# Mutations in a minibinder against mannose-6-phosphate isomerase

The starting design was a 76-residue minibinder, a short strand followed by three helices, modelled against mannose-6-phosphate isomerase.

Target sequence: MFDKVNLAQAFASFDDPWNPRIAGDINDFQVKLVKLAGKFDWHHHMQEDELFLVIAGRMKMAFRDRDVIVEPGEFIIVPHGTEHCPEALDGECQVLLLEPNSTRNTGNIETEKTRKTLERLD

Starting binder: GAAAAASGPDAAENLRNSRAIAEQYREMLDRMGNPSLEQIESKMELVRNNDMFSEQLRADVMEVLEERYELVKRQQ

Modelled complex:
């Protein structure tokens, strides 16, 4: 049996920043929910494209040549190999991520674990 | 997925961002009031398994969590 996910309830169930929860799987992709606060590291993913869909708040996605403001109801897809730095602009920004699951998550040579288990939503 | 570390020119900015994220974890713990050892342990396990974090960011956040764990443990 499968059921819907209420995003407001799901985001209310955790409080730690930059620590995604797995909301579900679709084929070899995972739907993750993450709370952004402040500014993250500049980074890129070697093999994964990532979709960032803003649910609440505002996100600035910085790239080397431009910045993109993403507001609720909008998304941006960051292609693999693209350096980026996400930032929450007005306190907490709630973001739904769609990206390939753990077998494709290791890109940096310094990150040798091929699988880490994020907490799943109930 | 696991994030690749930024190129060398961003190292100082990333270090500042990493320290700020660790402070956000401290602020979260403060808002929890008097978190139990079990609650702190749960947060530590989540951080250990968080594939978004670089090694530096993970270390900075774990230091905050471990410090609070030891503080609460002494109050027991």
């Amino acid at each position: 049996m499968f059921d819907k996910v209420n995003l407001a309830q799901a985001f209310a169930s955790f409080d730690d920043p930059w620590n995604p929860r797995i909301a579900g799987d679709i084929n070899d992709f995972q739907v993750k929910l993450v709370k952004l606060a402040g500014k993250f590291d500049w980074h890129h993913h070697m093999q994964e494209d990532e979709l960032f869909l803003v649910i609440a708040g505002r996100m600035k996605m910085a790239f080397r040549d431009r910045d993109v403001i993403v507001e609720p109801g909008e998304f941006i897809i960051v292609p693999h190999g693209t350096e980026h730095c996400p930032e929450a602009l007005d306190g907490e920004c709630q973001v739904l991520l769609l990206e390939p699951n753990s077998t494709r998550n290791t890109g940096n040579i310094e990150t040798e674990k091929t699988r880490k288990t994020l907490e799943r939503l109930d | 997925g696991a994030a690749a570390a930024a190129s060398g020119p961003d190292a100082a900015e990333n270090l500042r961002n990493s320290r700020a994220i660790a402070e956000q974890y401290r602020e979260m713990l403060d808002r929890m009031g008097n978190p139990s050892l079990e609650q702190i342990e749960s947060k530590m396990e989540l951080v250990r398994n968080n594939d978004m974090f670089s090694e530096q960011l993970r270390a900075d956040v774990m230091e905050v969590l471990e410090e609070r764990y030891e503080l609460v443990k002494r109050q027991q």

The binder's strand paired with the target backbone at H44. Helix 1 ran past target W42, F40 and W18 toward D15 and D16, helix 2 reached target K116 and E119, and the loop after it lay against target W18 and P20.

All structures and outcomes here came from prediction, and no affinity was measured. Each candidate was made from the best design so far, the incumbent, and compared with it.

## A4K

A4K left predicted binding unchanged. Binder A4, in the strand, formed a backbone hydrogen bond with target H44 and packed against that residue. Lysine kept the bond and rested on target M46 instead. A main-chain bond needs no particular side chain, which may explain the tolerance. The starting design stayed the incumbent.

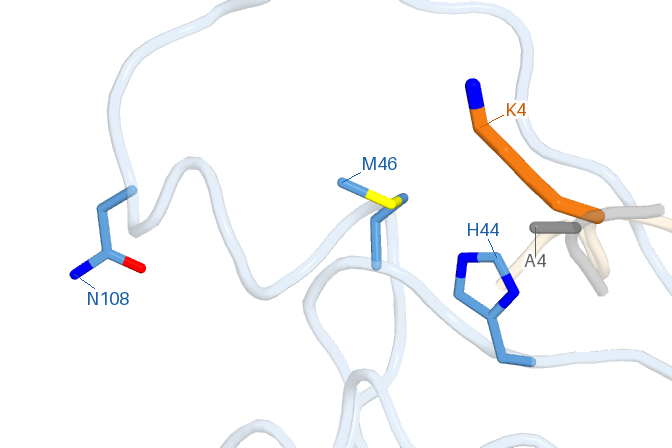
A4K near target H44 and M46, with the old side chain in gray, the new one in orange and target residues in blue. Each close-up shows one of several predicted models, with close polar atoms joined by dashes; some don't hold up in repeat predictions, and the text doesn't count them.

## A2L

With A2L, the ranking was about the same. Binder A2, just before the strand, grazed target H45 and E48, while leucine brushed only H45, so the larger hydrophobic group found little to cover. Elsewhere, binder N49 gained packing and a backbone hydrogen bond with target T117, to no net benefit. The mutation was not kept.

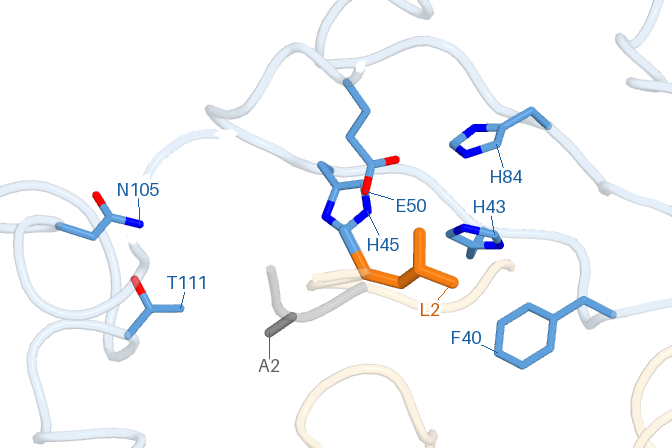
A2L with target H43, H45 and neighbouring residues.

## F53D

F53D ranked far worse and was discarded. Binder F53, in the loop between helices 2 and 3, had packed against target W18. The variant could not be placed reliably, so its contacts are unknown. A small, charged carboxylate is a poor substitute for a ring beside tryptophan, and lost hydrophobic packing was a likely cause.

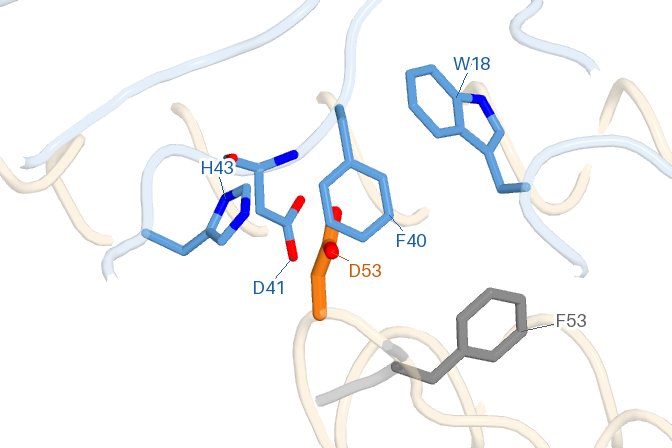
F53D overlaid on the earlier pose, with target W18, F40, D41 and H43.

## A4E

A4E made no appreciable difference to the prediction and was not retained. Like lysine, glutamate preserved the backbone bond to target H44 and shifted its packing to target M46. Opposite charges gave the same result, suggesting that this strand position contributed mainly through its backbone.

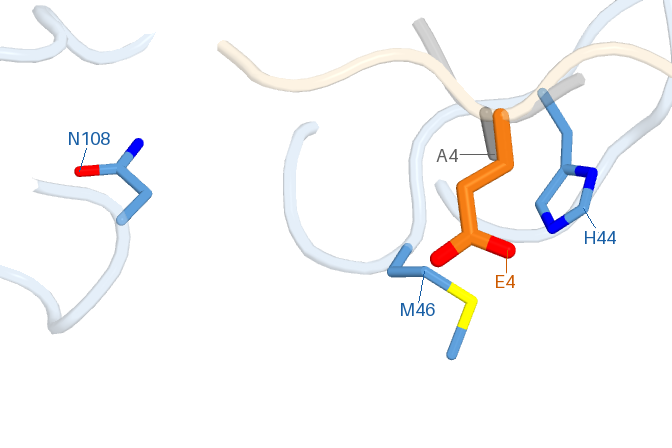
A4E beside target H44, M46 and N108.

## L46F

Predicted affinity fell with L46F. Binder L46, on helix 2, had packed against target E119, whereas phenylalanine lay against target N19 and P20. The rigid ring may have fitted this largely polar edge less comfortably than the branched leucine, although the contacts alone did not establish why. Leucine stayed.

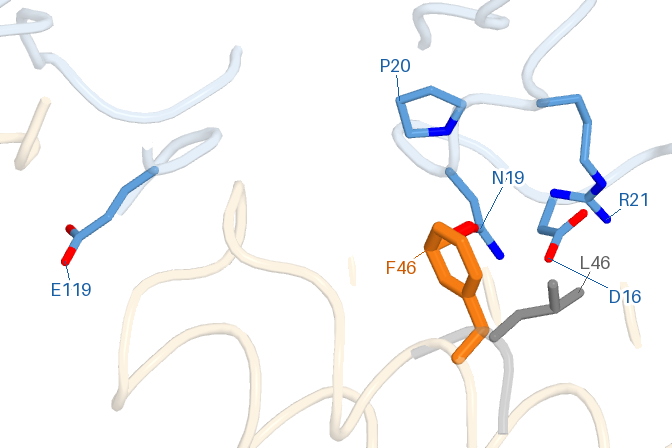
L46F among target N19, P20, R21 and E119.

## D51L

D51L ranked level with the incumbent and was set aside. Binder D51, in the loop after helix 2, made only glancing contact with target K32, and leucine was similarly marginal against target S102. Neither side chain seemed engaged enough for the swap from charged to hydrophobic to matter.

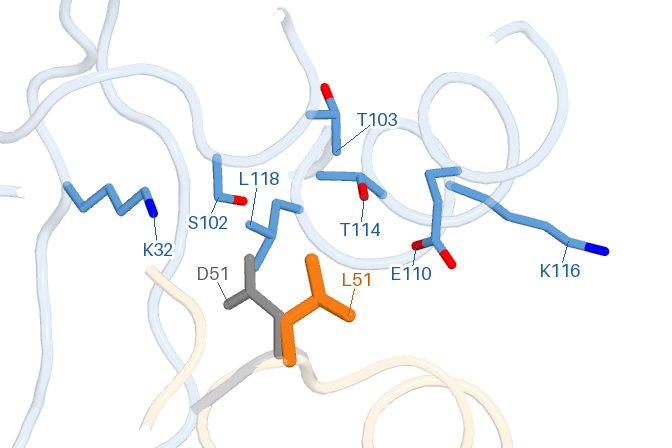
D51L with target K32, S102, K116 and L118.

## I21F

I21F came out far behind in the prediction. Binder I21, on helix 1, packed against target W18 and F40, a natural setting for a compact hydrophobic side chain. Phenylalanine gave no dependable model of the complex. Its longer, flatter shape may not have fitted the space, and isoleucine was retained.

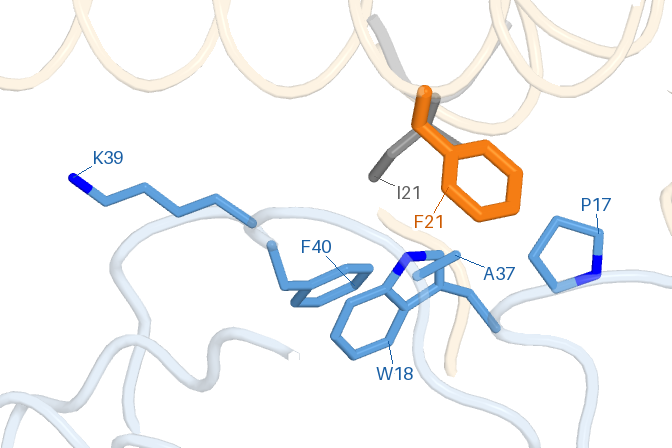
I21F superimposed on the earlier pose, near target W18 and F40.

## I21W

The predicted effect of I21W was also strongly negative. The still larger indole left the binder's placement uncertain, so no new contacts could be assigned. Together with phenylalanine, this suggested that hydrophobicity alone was insufficient beside target W18 and F40, and that size and shape counted. The incumbent stood.

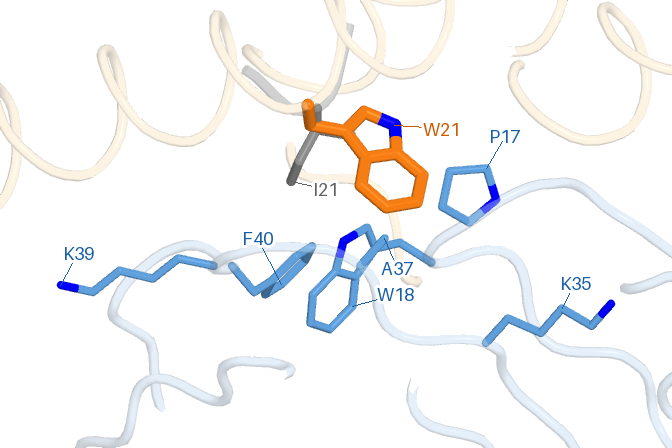
I21W placed on the earlier pose, with target P17, W18 and F40.

## K43I

K43I greatly reduced predicted binding and was dropped. Binder K43, on helix 2, had formed salt bridges with target D15 and D16, despite the like charge of target R21 nearby. The variant had no trustworthy pose. Isoleucine cannot pair with carboxylates, so losing the charge partner for this acidic loop was a plausible explanation.

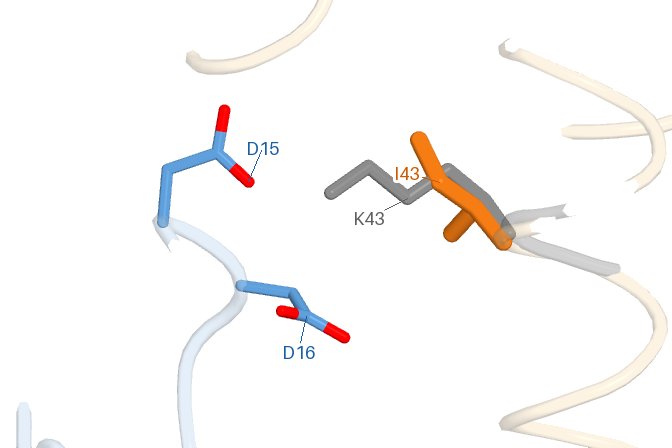
K43I laid onto the earlier pose beside target D15 and D16.

## A5F+Q24R

A5F+Q24R ranked much worse, and neither mutation was kept. Binder A5, in the strand, had only skimmed target W42. Binder Q24, on helix 1, had packed against target A37 and hydrogen-bonded to its backbone. Both replacements added bulk, and arginine added charge, but the pair yielded no reliable pose and the loss could not be assigned to either.

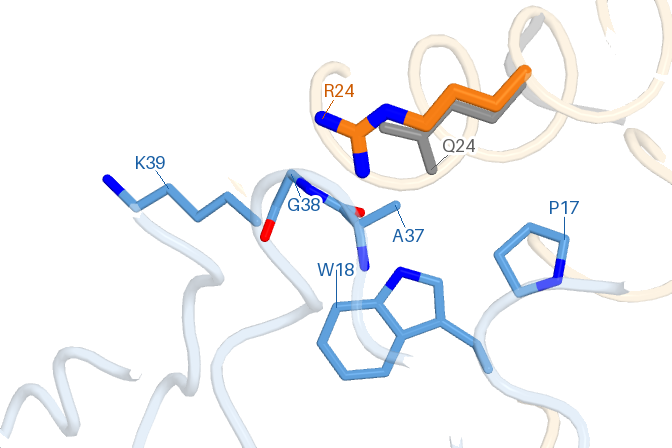
Q24R overlaid on the earlier pose, near target A37, G38 and K39.

## V47A+N49R

V47A+N49R came out ahead in the prediction and became the incumbent. Both positions lay on helix 2. At binder position 47, valine and alanine alike scarcely reached target N19. Binder N49 had only brushed target K116, T117 and L118, whereas R49 formed a salt bridge with target E119 and hydrogen-bonded to T117, including backbone to backbone.

Elsewhere, binder L46, D51 and R58 gained packing on target R21, L118 and K116, respectively. Binder Q24 lost its hydrogen bond to target A37, and binder K43 lost both its bridge to target D16 and its proximity to target R21. Arginine's reach and charge offered a reasonable explanation for the gain, but neither mutation was tested alone.

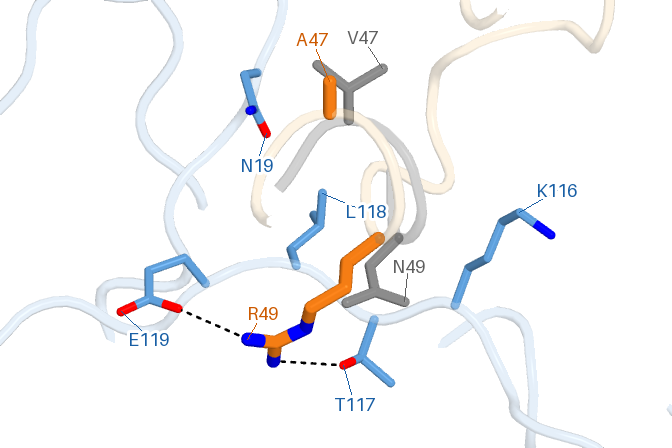
V47A+N49R with target N19 and the stretch from K116 to E119.

## S42R

Predicted affinity rose with S42R, which was carried forward. Binder S42, on helix 2, had no persistent contact with the target. The much longer arginine reached target E119 and gave it a second salt-bridge partner alongside binder R49. This pairing probably outweighed the accompanying loss of packing between binder L46 and target R21.

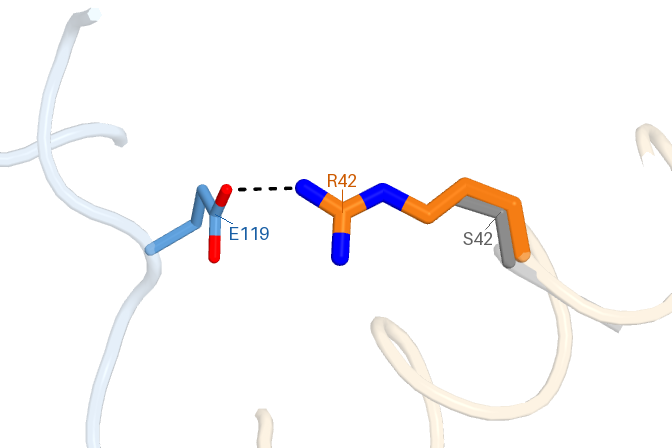
S42R and target E119.

## Y25W+E55P

Y25W+E55P fell well behind in the prediction and was rejected. On helix 1, binder Y25 packed against target D16 and P17 and hydrogen-bonded to the P17 backbone. Tryptophan kept these contacts and also reached target N19. On helix 3, binder E55 had grazed target K116, while proline made no lasting contact.

Binder K43 regained its bridge to target D16 and its proximity to target R21, and binder L46 lost a backbone hydrogen bond to target N19. These shifts did not readily explain so large a drop. Proline may have disturbed the helix, or tryptophan may have crowded the target loop, but the two effects were not separated.

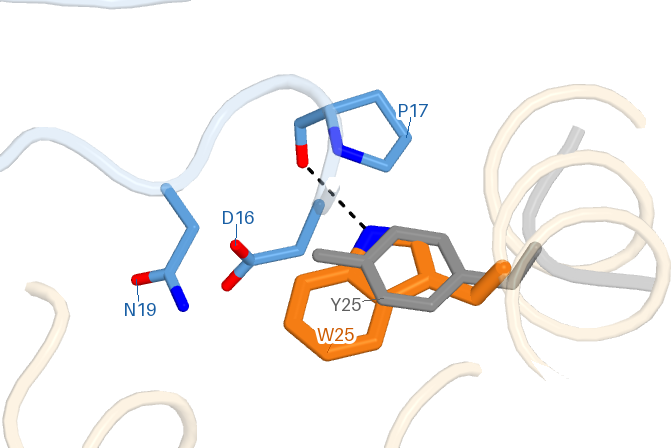
Y25W beside target D16, P17 and N19.

## I21K

I21K sharply lowered predicted affinity, so isoleucine stayed. Lysine still packed against target W18 and F40, and it added a hydrogen bond to the backbone of target K39 and a salt bridge with target D41. Binder L46 regained contact with target R21, while binder L57 lost its packing on target F40.

The new polar contacts may not have repaid the cost of drawing a charge out of water beside aromatic rings. All three replacements tried at position 21 were longer than isoleucine and lacked its branching next to the backbone, which pointed to a need for compact hydrophobic packing.

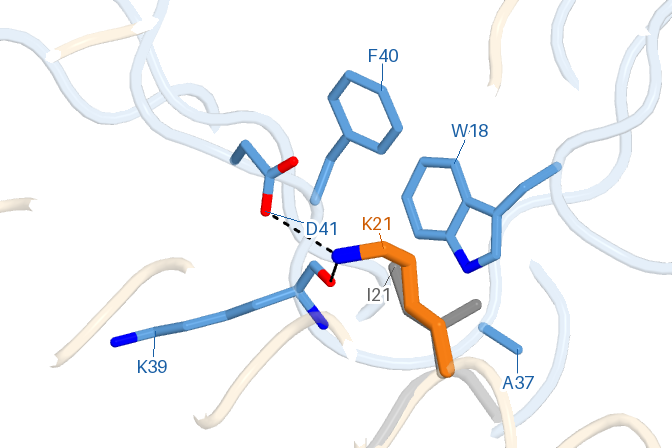
I21K among target W18, K39, F40 and D41.

## Q24H

Q24H improved predicted binding and gave a new incumbent. By this stage binder Q24 only packed against target A37, its hydrogen bond having already gone, and histidine made the same contact. A flat, less flexible ring may have sat better on that small residue, but the contacts did not account for the gain.

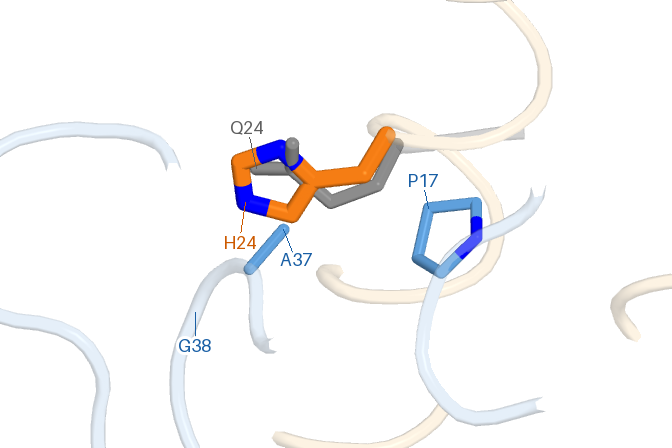
Q24H next to target P17, A37 and G38.

## A6G

The ranking did not move appreciably with A6G, and alanine was kept. Binder A6, in the loop following the strand, packed against target W42, whereas glycine had no consistent contact. The methyl group apparently contributed little, perhaps because binder D10 and E13 also engaged that tryptophan.

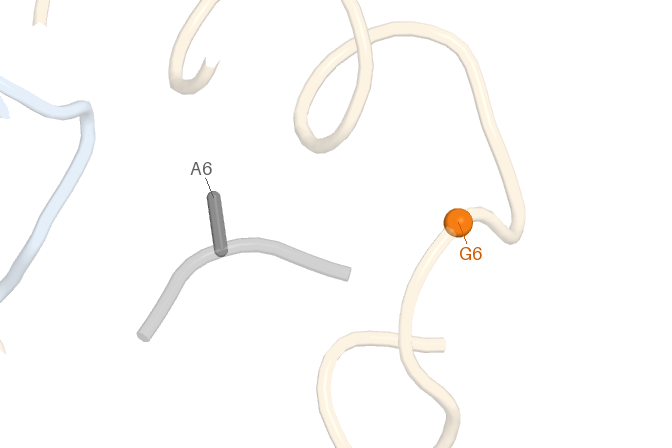
A6G with the old binder laid onto the new pose and no target residue close enough to draw.

## A4V+A6G

A4V+A6G had a neutral predicted effect and was not adopted. Valine, which generally suits strands, kept the backbone bond and packing with target H44 and added packing on target M46. Glycine retained only a faint contact with target W42. Since A6G alone was also neutral, valine appeared to add little, much like lysine and glutamate before it.

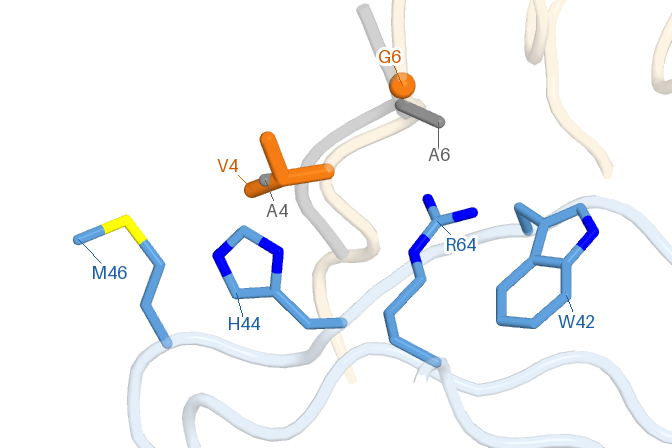
A4V+A6G with target W42, H44, M46 and R64.

## E66R

E66R neither raised nor lowered predicted affinity to any clear degree. At this position on the binder's helix 3, neither glutamate nor arginine held a contact with the target, so the reversed charge presumably had nothing to act on. The incumbent remained.

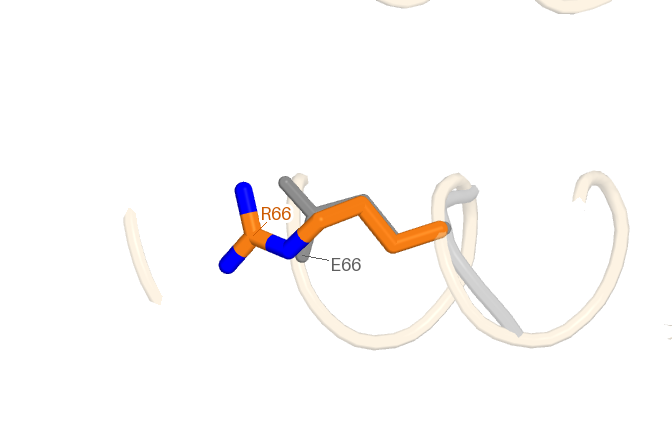
E66R, with no target residue near enough to be shown.

## Resulting design

The best design overall carried Q24H, S42R, V47A and N49R. It ranked far better than the starting design, and its interface was predicted with confidence.

Final binder: GAAAAASGPDAAENLRNSRAIAEHYREMLDRMGNPSLEQIERKMELARRNDMFSEQLRADVMEVLEERYELVKRQQ

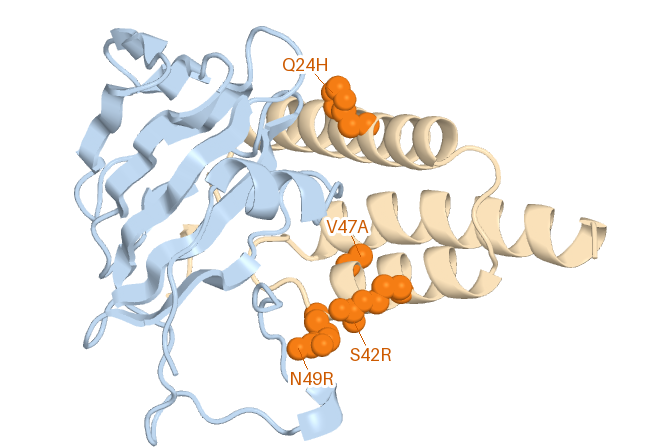
The final complex, with the target in pale blue, the binder in pale orange and the side chains that differ from the start as orange spheres.

## What the predictions favor on this target

The predictions favor compact hydrophobic packing on target W18 and F40. Binder I21 touched both, supported by F53 on W18, L57 on F40 and M52 on both. Aromatics or lysine at position 21 and aspartate at 53 are best avoided, and leucine is preferred to phenylalanine at 46.

Around that patch, they favor long, positive side chains facing the target's acidic residues: binder K43 at target D15, and binder R42 and R49 at target E119. The evidence was direct for positions 42 and 43, while R49 arrived together with A47. Histidine is preferred to glutamine at binder position 24, against target A37. The combinations A5F+Q24R and Y25W+E55P are disfavored, though the responsible mutations remain unknown.

Binder D10, E13, N14 and N17 supplied polar contacts to target K39, F40, W42 and R64, but were never varied. The strand kept its backbone pairing with target H44 whichever side chain was tried at position 4. The mutations tested there and at binder positions 2, 6, 51 and 66 offered no predicted gain.